The binder covered a helical stretch of the target, a DUF3805 domain-containing protein from a Gammaproteobacteria bacterium, together with the strands beside it. This surface mixed acidic side chains with aromatic and aliphatic ones.

Target sequence: MKTFESNTWSINLPDDWDEEHDDEGVTLFNPHGSGALEISAVERDEVVDDGFLEFMAAEHLEAGAEPSEVEFGDFEGLEFGYGGDDDNYWREWYLRADNLMLYITYHCPLADEGGEDDEVDAILETLTLL

The starting binder was an antibody Fv: VH: EVQLQQSGAELVKPGASVKLSCKASGYTGRPYAIHWVKQRPGQGLEWIGLIHTNNDDTYYNEKFKTRATLTVDKSSSTAYMQLSSLTSEDSAVYYCARRFLNPNLQIEIVWGTGTTVTVSS VL: QIVLTQSPALMAASPGEKVTITCSVSSSVSTAFLHWYQQKSETSPKPWIYGAEYLASGVPIRFSGSGSGTSYSLTISSLEAEDAATYYCQQGSGKLSTFGGGTKLEIK

In silico complex, binder last:
């Protein structure tokens, strides 16, 4: 396991996972795997409450999607899973800790659905607020 | 940039049907909902319904439920609304709209250009 | 069925005045699903305020939104001539959506 650190949060990765980052976030992936995990952060002036999570997830909630409530490391929030228009399998998370919200996506080809889910969950369990 | 391009104006007779299109372009990969909204001249906005693109689930305003049909063609990223049994009260501009979370984590709502439907005898 | 009642339906105000437009919702809704739109003659509605309080891109800071539950408002701190328009609130809780009847704002 190795650690990726941002200014406000960190996550542990298997040694065979790589990262690419820019000003807007980071993409985490196994070069021999099937999908990619993307993490972006919003830092607010106040604590992130349920209302803000719902506001950010509104596209899914307006369509009547029912999220799973989840906890991953120091973070908690909402998870959605679906097959996309682009023949990808998608998982999305809207997670909070204090004044920070993480927007996280995972996608892979639909034919590979579920193949990396356990590993992705294990990675997300290491999320830490700094 | 996400854009919604709607089909051109329609002139139709009472009792006919019309099928309007709304083509999405720009960032698309995630499922989304397309909303349809009616506005008669000089009047307010009236929500017709929505369709979710990943599973074609549809939800309708009760007022339109028996006459409106929402569909989507995923291969062309085009949503459709068919409205049947037209009367003069259906003369209006019809908009499609989409909400999405942009790459800067800001909510956006994009409206289409609108399609004018005129029902005349 | 959630009904949105906007008040006033029509108003006029002078440049520089503070303007408040209200949206009363028949059942409590989450702020996340309450939005405001500005519409000028012969154009499509423009998003103005999302989630009761978050200004859309390009909206002047003289605009603000507030409210919770069944009562929401849009406020213009100092009216400018370009603010003449019709303003609509919308709620989108769950699988259904509704609009308010609109408030037409004119410049004296």
């Amino acid at each position: 396991m190795k650690t990726f650190e941002s200014n406000t949060w960190s996550i542990n990765l298997p040694d065979d996972w790589d990262e690419e980052h820019d000003d807007e976030g980071v993409t985490l992936f196994n070069p021999h795997g099937s999908g990619a995990l993307e993490i972006s952060a919003v830092e607010r002036d106040e604590v992130v409450d349920d209302g803000f999570l719902e506001f950010m997830a509104a596209e899914h909630l307006e369509a009547g999607a029912e999220p799973s409530e989840v906890e991953f490391g120091d973070f908690e929030g909402l998870e959605f899973g679906y097959g996309g228009d682009d023949d990808n399998y998608w998982r999305e998370w809207y997670l909070r800790a204090d004044n920070l919200m993480l927007y996280i996506t995972y996608h892979c080809p639909l034919a590979d659905e579920g193949g990396e889910d356990d590993e992705v969950d294990a990675i997300l369990e290491t999320l830490t607020l700094l | 940039e996400v854009q919604l391009q709607q089909s051109g104006a329609e002139l139709v007779k009472p009792g006919a049907s019309v099928k309007l299109s709304c083509k999405a372009s720009g960032y698309t990969g995630r499922p989304y909902a397309i909303h349809w909204v009616k506005q008669r001249p000089g009047q307010g906005l009236e929500w017709i319904g929505l369709i979710h693109t990943n599973n074609d689930d549809t939800y309708y305003n009760e007022k339109f439920k028996t006459r409106a049909t929402l569909t989507v063609d995923k291969s062309s990223s085009t949503a459709y609304m068919q409205l049947s049994s037209l009367t003069s009260e259906d003369s209006a501009v019809y908009y499609c709209a989409r909400r999405f979370l942009n790459p800067n984590l800001q909510i956006e709502i994009v409206w289409g250009t609108g399609t004018t439907v005129t029902v005349s005898s | 069925q959630i009904v949105l009642t906007q008040s006033p339906a029509l108003m006029a105000a002078s440049p520089g005045e503070k303007v408040t437009i209200t949206c009363s919702v028949s059942s409590s809704v989450s702020t996340a699903f309450l939005h405001w739109y500005q519409q000028k003659s012969e154009t499509s509605p423009k998003p103005w305020i999302y989630g009761a309080e978050y200004l859309a891109s390009g909206v002047p800071i003289r605009f603000s939104g507030s409210g919770s539950g069944t009562s929401y408002s849009l406020t213009i701190s100092s009216l400018e001539a370009e603010d003449a328009a019709t303003y609509y609130c919308q709620q989108g809780s769950g699988k259904l959506s509704t609009f308010g009847g609109g408030t037409k704002l004119e410049i004296k």

Residues are numbered sequentially along each chain, not by an antibody scheme. Every structure and every change in binding described here was computed, and none was measured.

At the start, heavy-chain R30, R98 and R99 formed salt bridges with target glutamates, while heavy-chain L101, L105 and I107 lay against a patch that included target V42, F55, M56 and Y103. The light chain mainly covered the helix around target E54 and F55. Each round mutated the incumbent, the best design up to that point.

Round 1 predicted that if heavy-chain G29R was made, the binder would bind the target better. The glycine, in CDR-H1, had only grazed target G84 to D86 and W90. The arginine rested against target W90, hydrogen-bonded to Y82 and Y103, and formed a salt bridge with E92. A long, positive side chain probably suited this acid surrounded by aromatic rings. The variant became the incumbent.

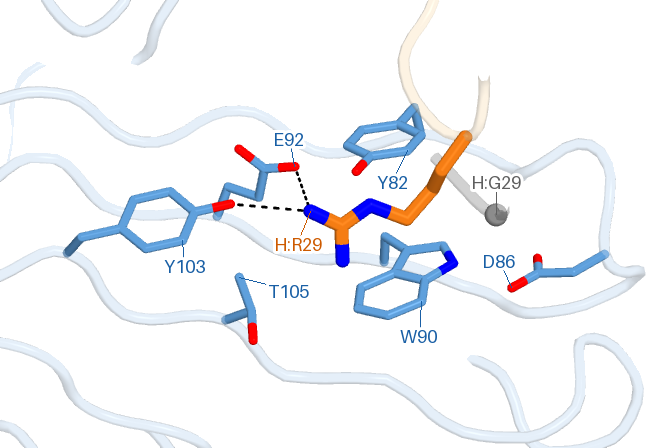
Heavy-chain G29R, with the old residue in gray, the new one in orange and target residues, including Y82, W90, E92 and Y103, in blue. These views use one predicted model apiece and draw its polar contacts as dashes; only those that persist from model to model count as bonds in the text.

In round 2, the model said heavy-chain Y32G left the interface about as strong as the incumbent's. Tyrosine and glycine alike made only glancing contact with target E59 and A63, so the CDR-H1 ring seemed to contribute little at this stage. The tyrosine stayed.

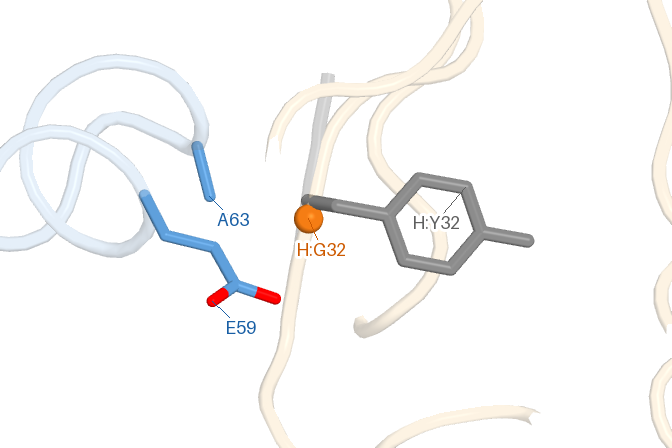
Heavy-chain Y32G beside target E59 and A63.

Round 3 suggested that heavy-chain P31I might render the binder far less potent at binding than the incumbent. The proline had leaned on target Y82, and the isoleucine could not be placed reliably. Proline restricts the backbone and may have held CDR-H1 in a useful shape. It was retained.

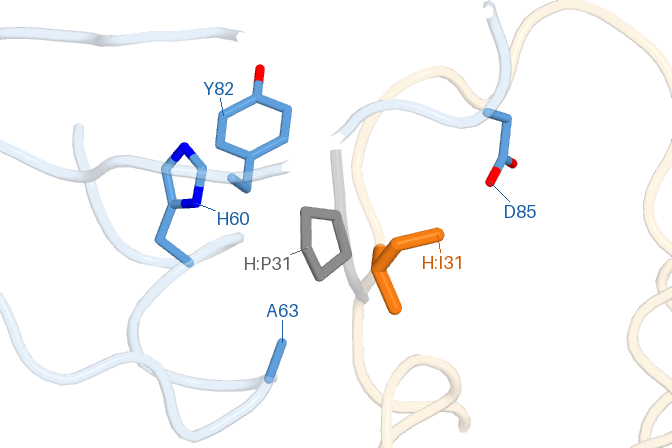
Heavy-chain P31I, laid onto the earlier design's pose, near target H60, A63, Y82 and D85.

Light-chain G51R, in round 4, was expected to lower affinity sharply. This CDR-L2 glycine had just brushed target F55, and the arginine's position was uncertain. There may have been no room for a large side chain so near the helix. The mutation was dropped.

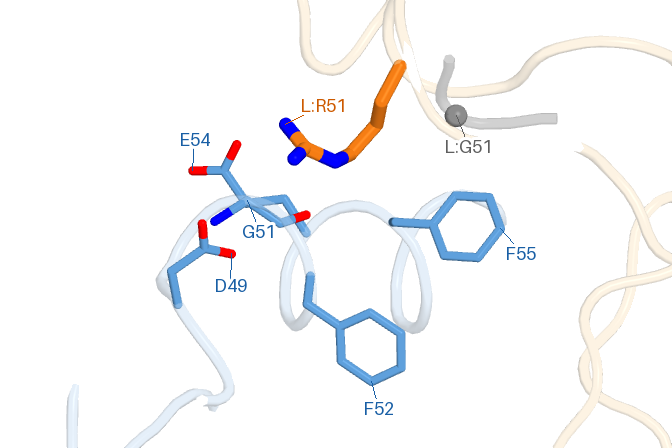
Light-chain G51R with target D49, F52, E54 and F55.

Introduced into the incumbent in round 5, heavy-chain Y32W/light-chain Y54L produced a predicted loss in binding. The tryptophan, like the tyrosine before it, scarcely reached target E59 and A63. In CDR-L2, the leucine kept contact with target F55 but gave up F52 and a hydrogen bond to R44. Contacts of CDR-H3 also shifted, with heavy-chain I107 leaving target M56. This round could not assign the loss to either mutation, and neither was kept.

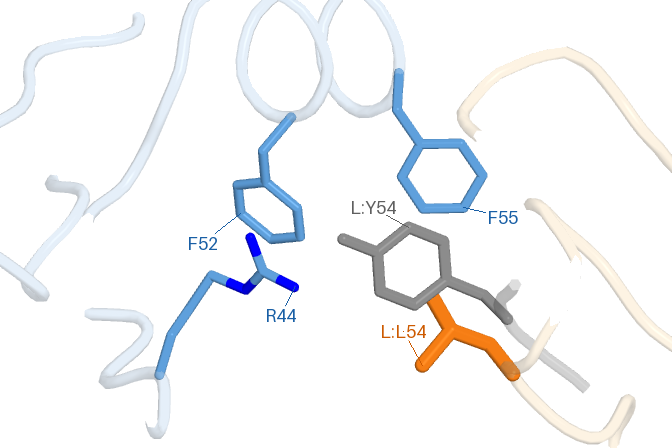
Light-chain Y54L with target R44, F52 and F55.

In round 6, the computed outcome of heavy-chain L105M for engagement of the target was a loss. The CDR-H3 leucine had nestled against target V42 and Y103, whereas methionine had no dependable placement. Both are hydrophobic, so leucine's branched shape may have mattered. The incumbent stood.

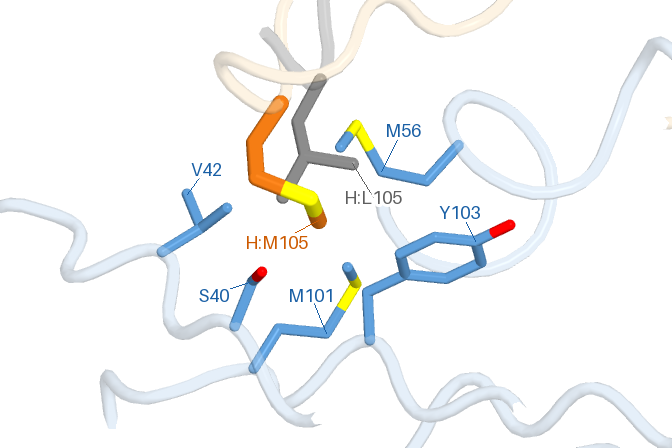
Heavy-chain L105M among target S40, V42, M56 and Y103.

Round 7 predicted that with heavy-chain L105W the binder would bind far worse. Again the new residue could not be positioned with confidence. Taken with the methionine result, this suggested that the site by target V42 and Y103 fitted leucine closely, tolerating a longer chain poorly and a bulky ring still less. Leucine remained.

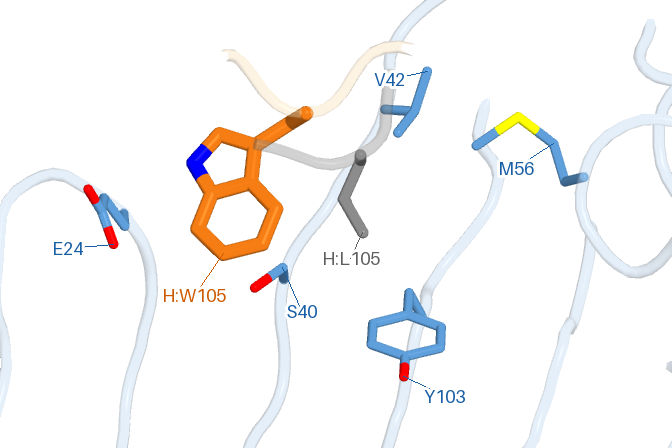
Heavy-chain L105W, laid onto the earlier design's pose, near target S40, V42, M56 and Y103.

In round 8, the model said heavy-chain T28S/N54D strengthened the interface. In CDR-H1, position 28 traded a faint contact with target D85 for one with E59. In CDR-H2, the asparagine had skimmed target A63, and the aspartate found no consistent partner. These contacts did not explain the gain, and neither mutation was tested alone. Both were carried forward.

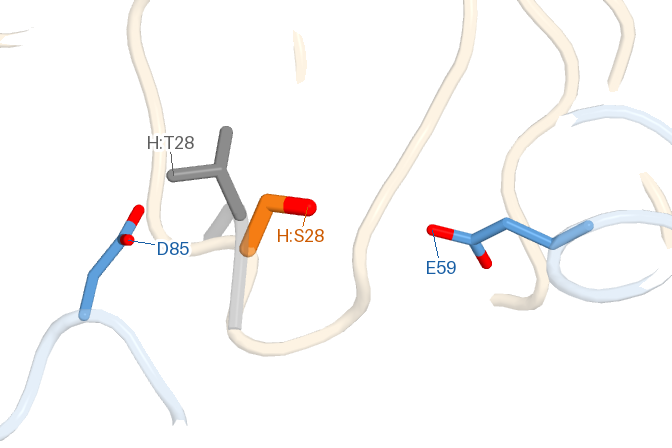
Heavy-chain T28S with target E59 and D85.

Round 9 indicated that heavy-chain H52R might make the binder more potent at binding than the incumbent. The CDR-H2 arginine still lay against target A63, though without the histidine's hydrogen bond to that residue's backbone. Elsewhere, heavy-chain L50, L101 and L105 gained contact with target A63, M56 and S40, respectively, while some contacts with target E59 and H60 lapsed. The benefit may have come from this resettling of the leucines. The mutation joined the incumbent.

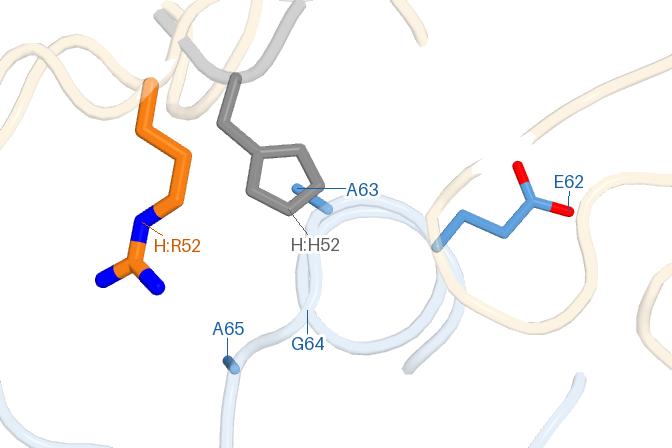
Heavy-chain H52R beside target E62, A63, G64 and A65.

Heavy-chain I34M, in round 10, was expected to lower affinity. Neither residue at this CDR-H1 position touched the target consistently, so the contacts offered no explanation, although the isoleucine may have supported the loop from within. The mutation was set aside.

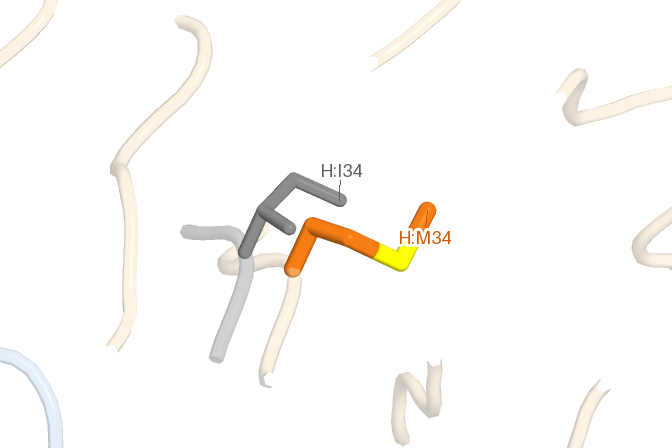
Heavy-chain I34M, with no target residue close enough to be drawn.

Introduced in round 11, heavy-chain L50Y produced a large loss in modelled binding. The tyrosine met target A63 just as the CDR-H2 leucine had, and heavy-chain R30 gained a hydrogen bond to target H60. However, heavy-chain R98 lost its salt bridge with target E59, and light-chain Y54 its hydrogen bond to target R44. The larger ring may have nudged the binder out of position. The incumbent was unchanged.

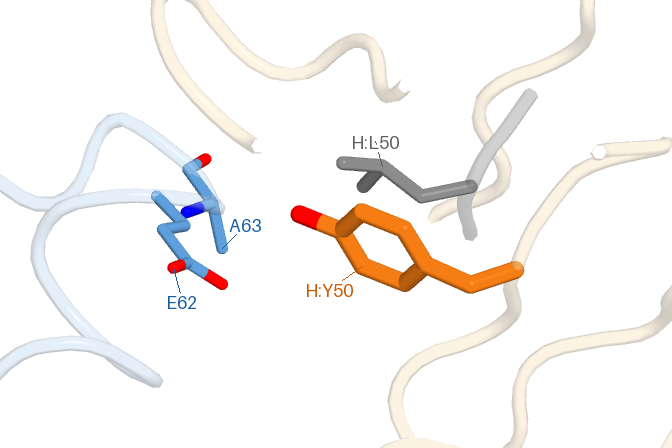
Heavy-chain L50Y next to target E62 and A63.

In round 12, the predicted outcome of heavy-chain R99I was an improvement. The CDR-H3 arginine had lain along target A58 and E59 and formed a salt bridge with E62, whereas the isoleucine simply sat against A58. A salt bridge does not always repay the cost of stripping water from its charges, and a compact hydrophobic group may have suited the alanine better. The variant took over as incumbent.

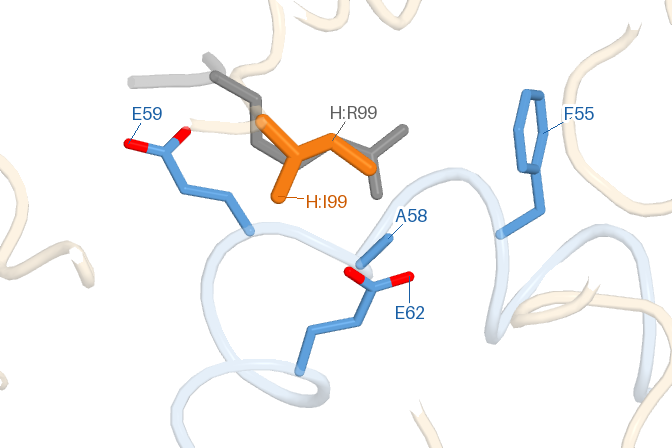
Heavy-chain R99I with target F55, A58, E59 and E62.

Round 13 predicted that if heavy-chain P31T/L101G was made, the binder would bind far worse. The proline's contact with target Y82 disappeared, as did the leucine's with M56 and Y103, and both replacements merely grazed target E59. Heavy-chain L105 picked up target M56, but heavy-chain I99 left target A58. Lost hydrophobic packing and looser loops were plausible causes, though the two mutations' shares could not be separated. Both were discarded.

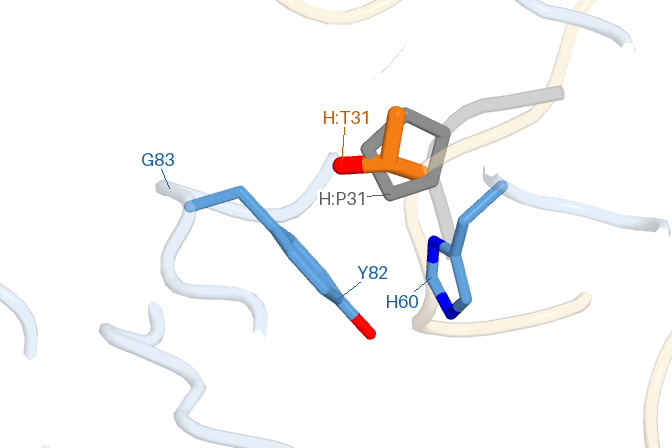
Heavy-chain P31T near target H60, Y82 and G83.

Heavy-chain R30I, in round 14, was expected to raise affinity. It exchanged a salt bridge with target E92 and a hydrogen bond to Y103 for packing against D85. Heavy-chain R29 had taken up those same polar partners in round 1, so a second arginine beside it in CDR-H1 may have become redundant. The isoleucine entered the incumbent.

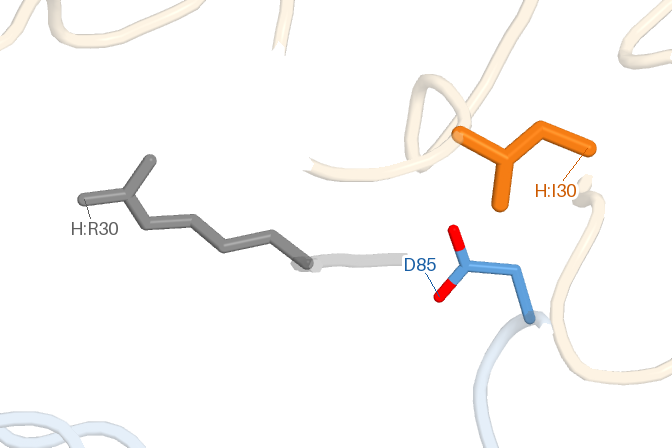
Heavy-chain R30I beside target D85, with the old binder laid onto the new pose.

Introduced alone in round 15, light-chain Y54L produced essentially no net change in predicted binding. As before, leucine held on to target F55 and let go of R44 and F52, so those latter contacts appeared dispensable. This cast suspicion on heavy-chain Y32W, or the combination, in round 5, although the incumbent had since changed. The tyrosine was kept.

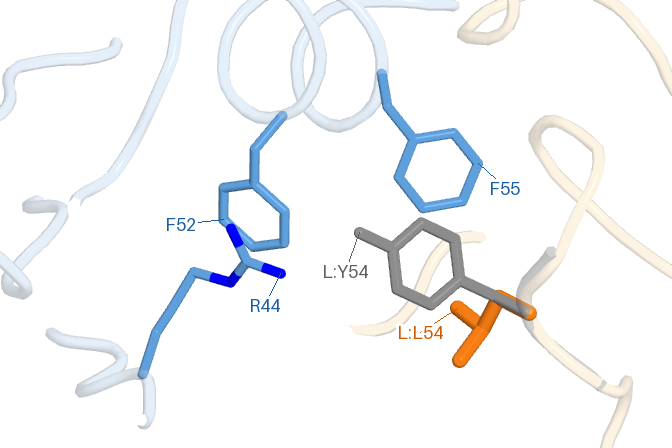
Light-chain Y54L facing target R44, F52 and F55.

In round 16, the computed outcome of heavy-chain Y59I was no appreciable change. Either side chain at this CDR-H2 position only skirted target A63, which suggested a peripheral role. A backbone hydrogen bond between light-chain K95 and target E62 vanished without evident cost. The mutation was not adopted.

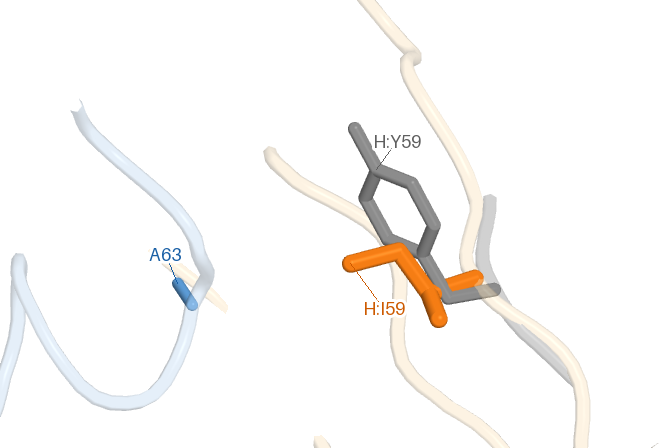
Heavy-chain Y59I near target A63.

The best design overall was the one from round 14, carrying heavy-chain T28S/G29R/R30I/H52R/N54D/R99I. It was predicted to bind far better than the starting Fv, and its interface was modelled with confidence.

Final sequence: VH: EVQLQQSGAELVKPGASVKLSCKASGYSRIPYAIHWVKQRPGQGLEWIGLIRTDNDDTYYNEKFKTRATLTVDKSSSTAYMQLSSLTSEDSAVYYCARIFLNPNLQIEIVWGTGTTVTVSS VL: QIVLTQSPALMAASPGEKVTITCSVSSSVSTAFLHWYQQKSETSPKPWIYGAEYLASGVPIRFSGSGSGTSYSLTISSLEAEDAATYYCQQGSGKLSTFGGGTKLEIK

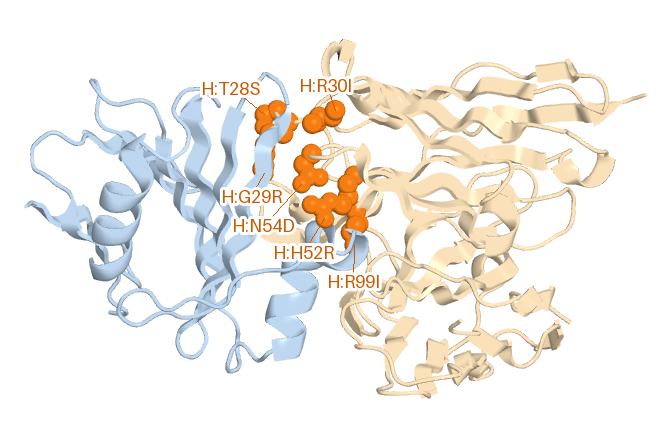
The whole final complex, with the target in pale blue, the binder in pale orange and the side chains that differ from the start as orange spheres.

For this target, the predictions favored selectively placed positive charges amid closely fitting hydrophobic side chains. Arginine at heavy-chain 29 reached target E92 and its aromatic neighbors, heavy-chain R98 paired with target E59, and arginine was preferred to histidine at heavy-chain 52. Yet the acidic surface did not reward every arginine: with heavy-chain R29 present, isoleucine did better at heavy-chain 30 and 99, despite the salt bridges it gave up. Heavy-chain S28 and D54 were favored as a pair, for unclear reasons.

The modelled hydrophobic contact rested on heavy-chain L101, L105 and I107 over target V42, F55, M56 and Y103, with light-chain F33, Y50 and Y54 along the helix, though several of these positions were never varied. Glycine at heavy-chain 32, isoleucine at heavy-chain 59 and leucine at light-chain 54 were tolerated without benefit. The predictions favored keeping heavy-chain P31, I34 and L105 and avoiding the combined loss of heavy-chain P31 and L101. They also weighed heavily against the bulkier side chains tried at heavy-chain 50 and 105 and light-chain 51.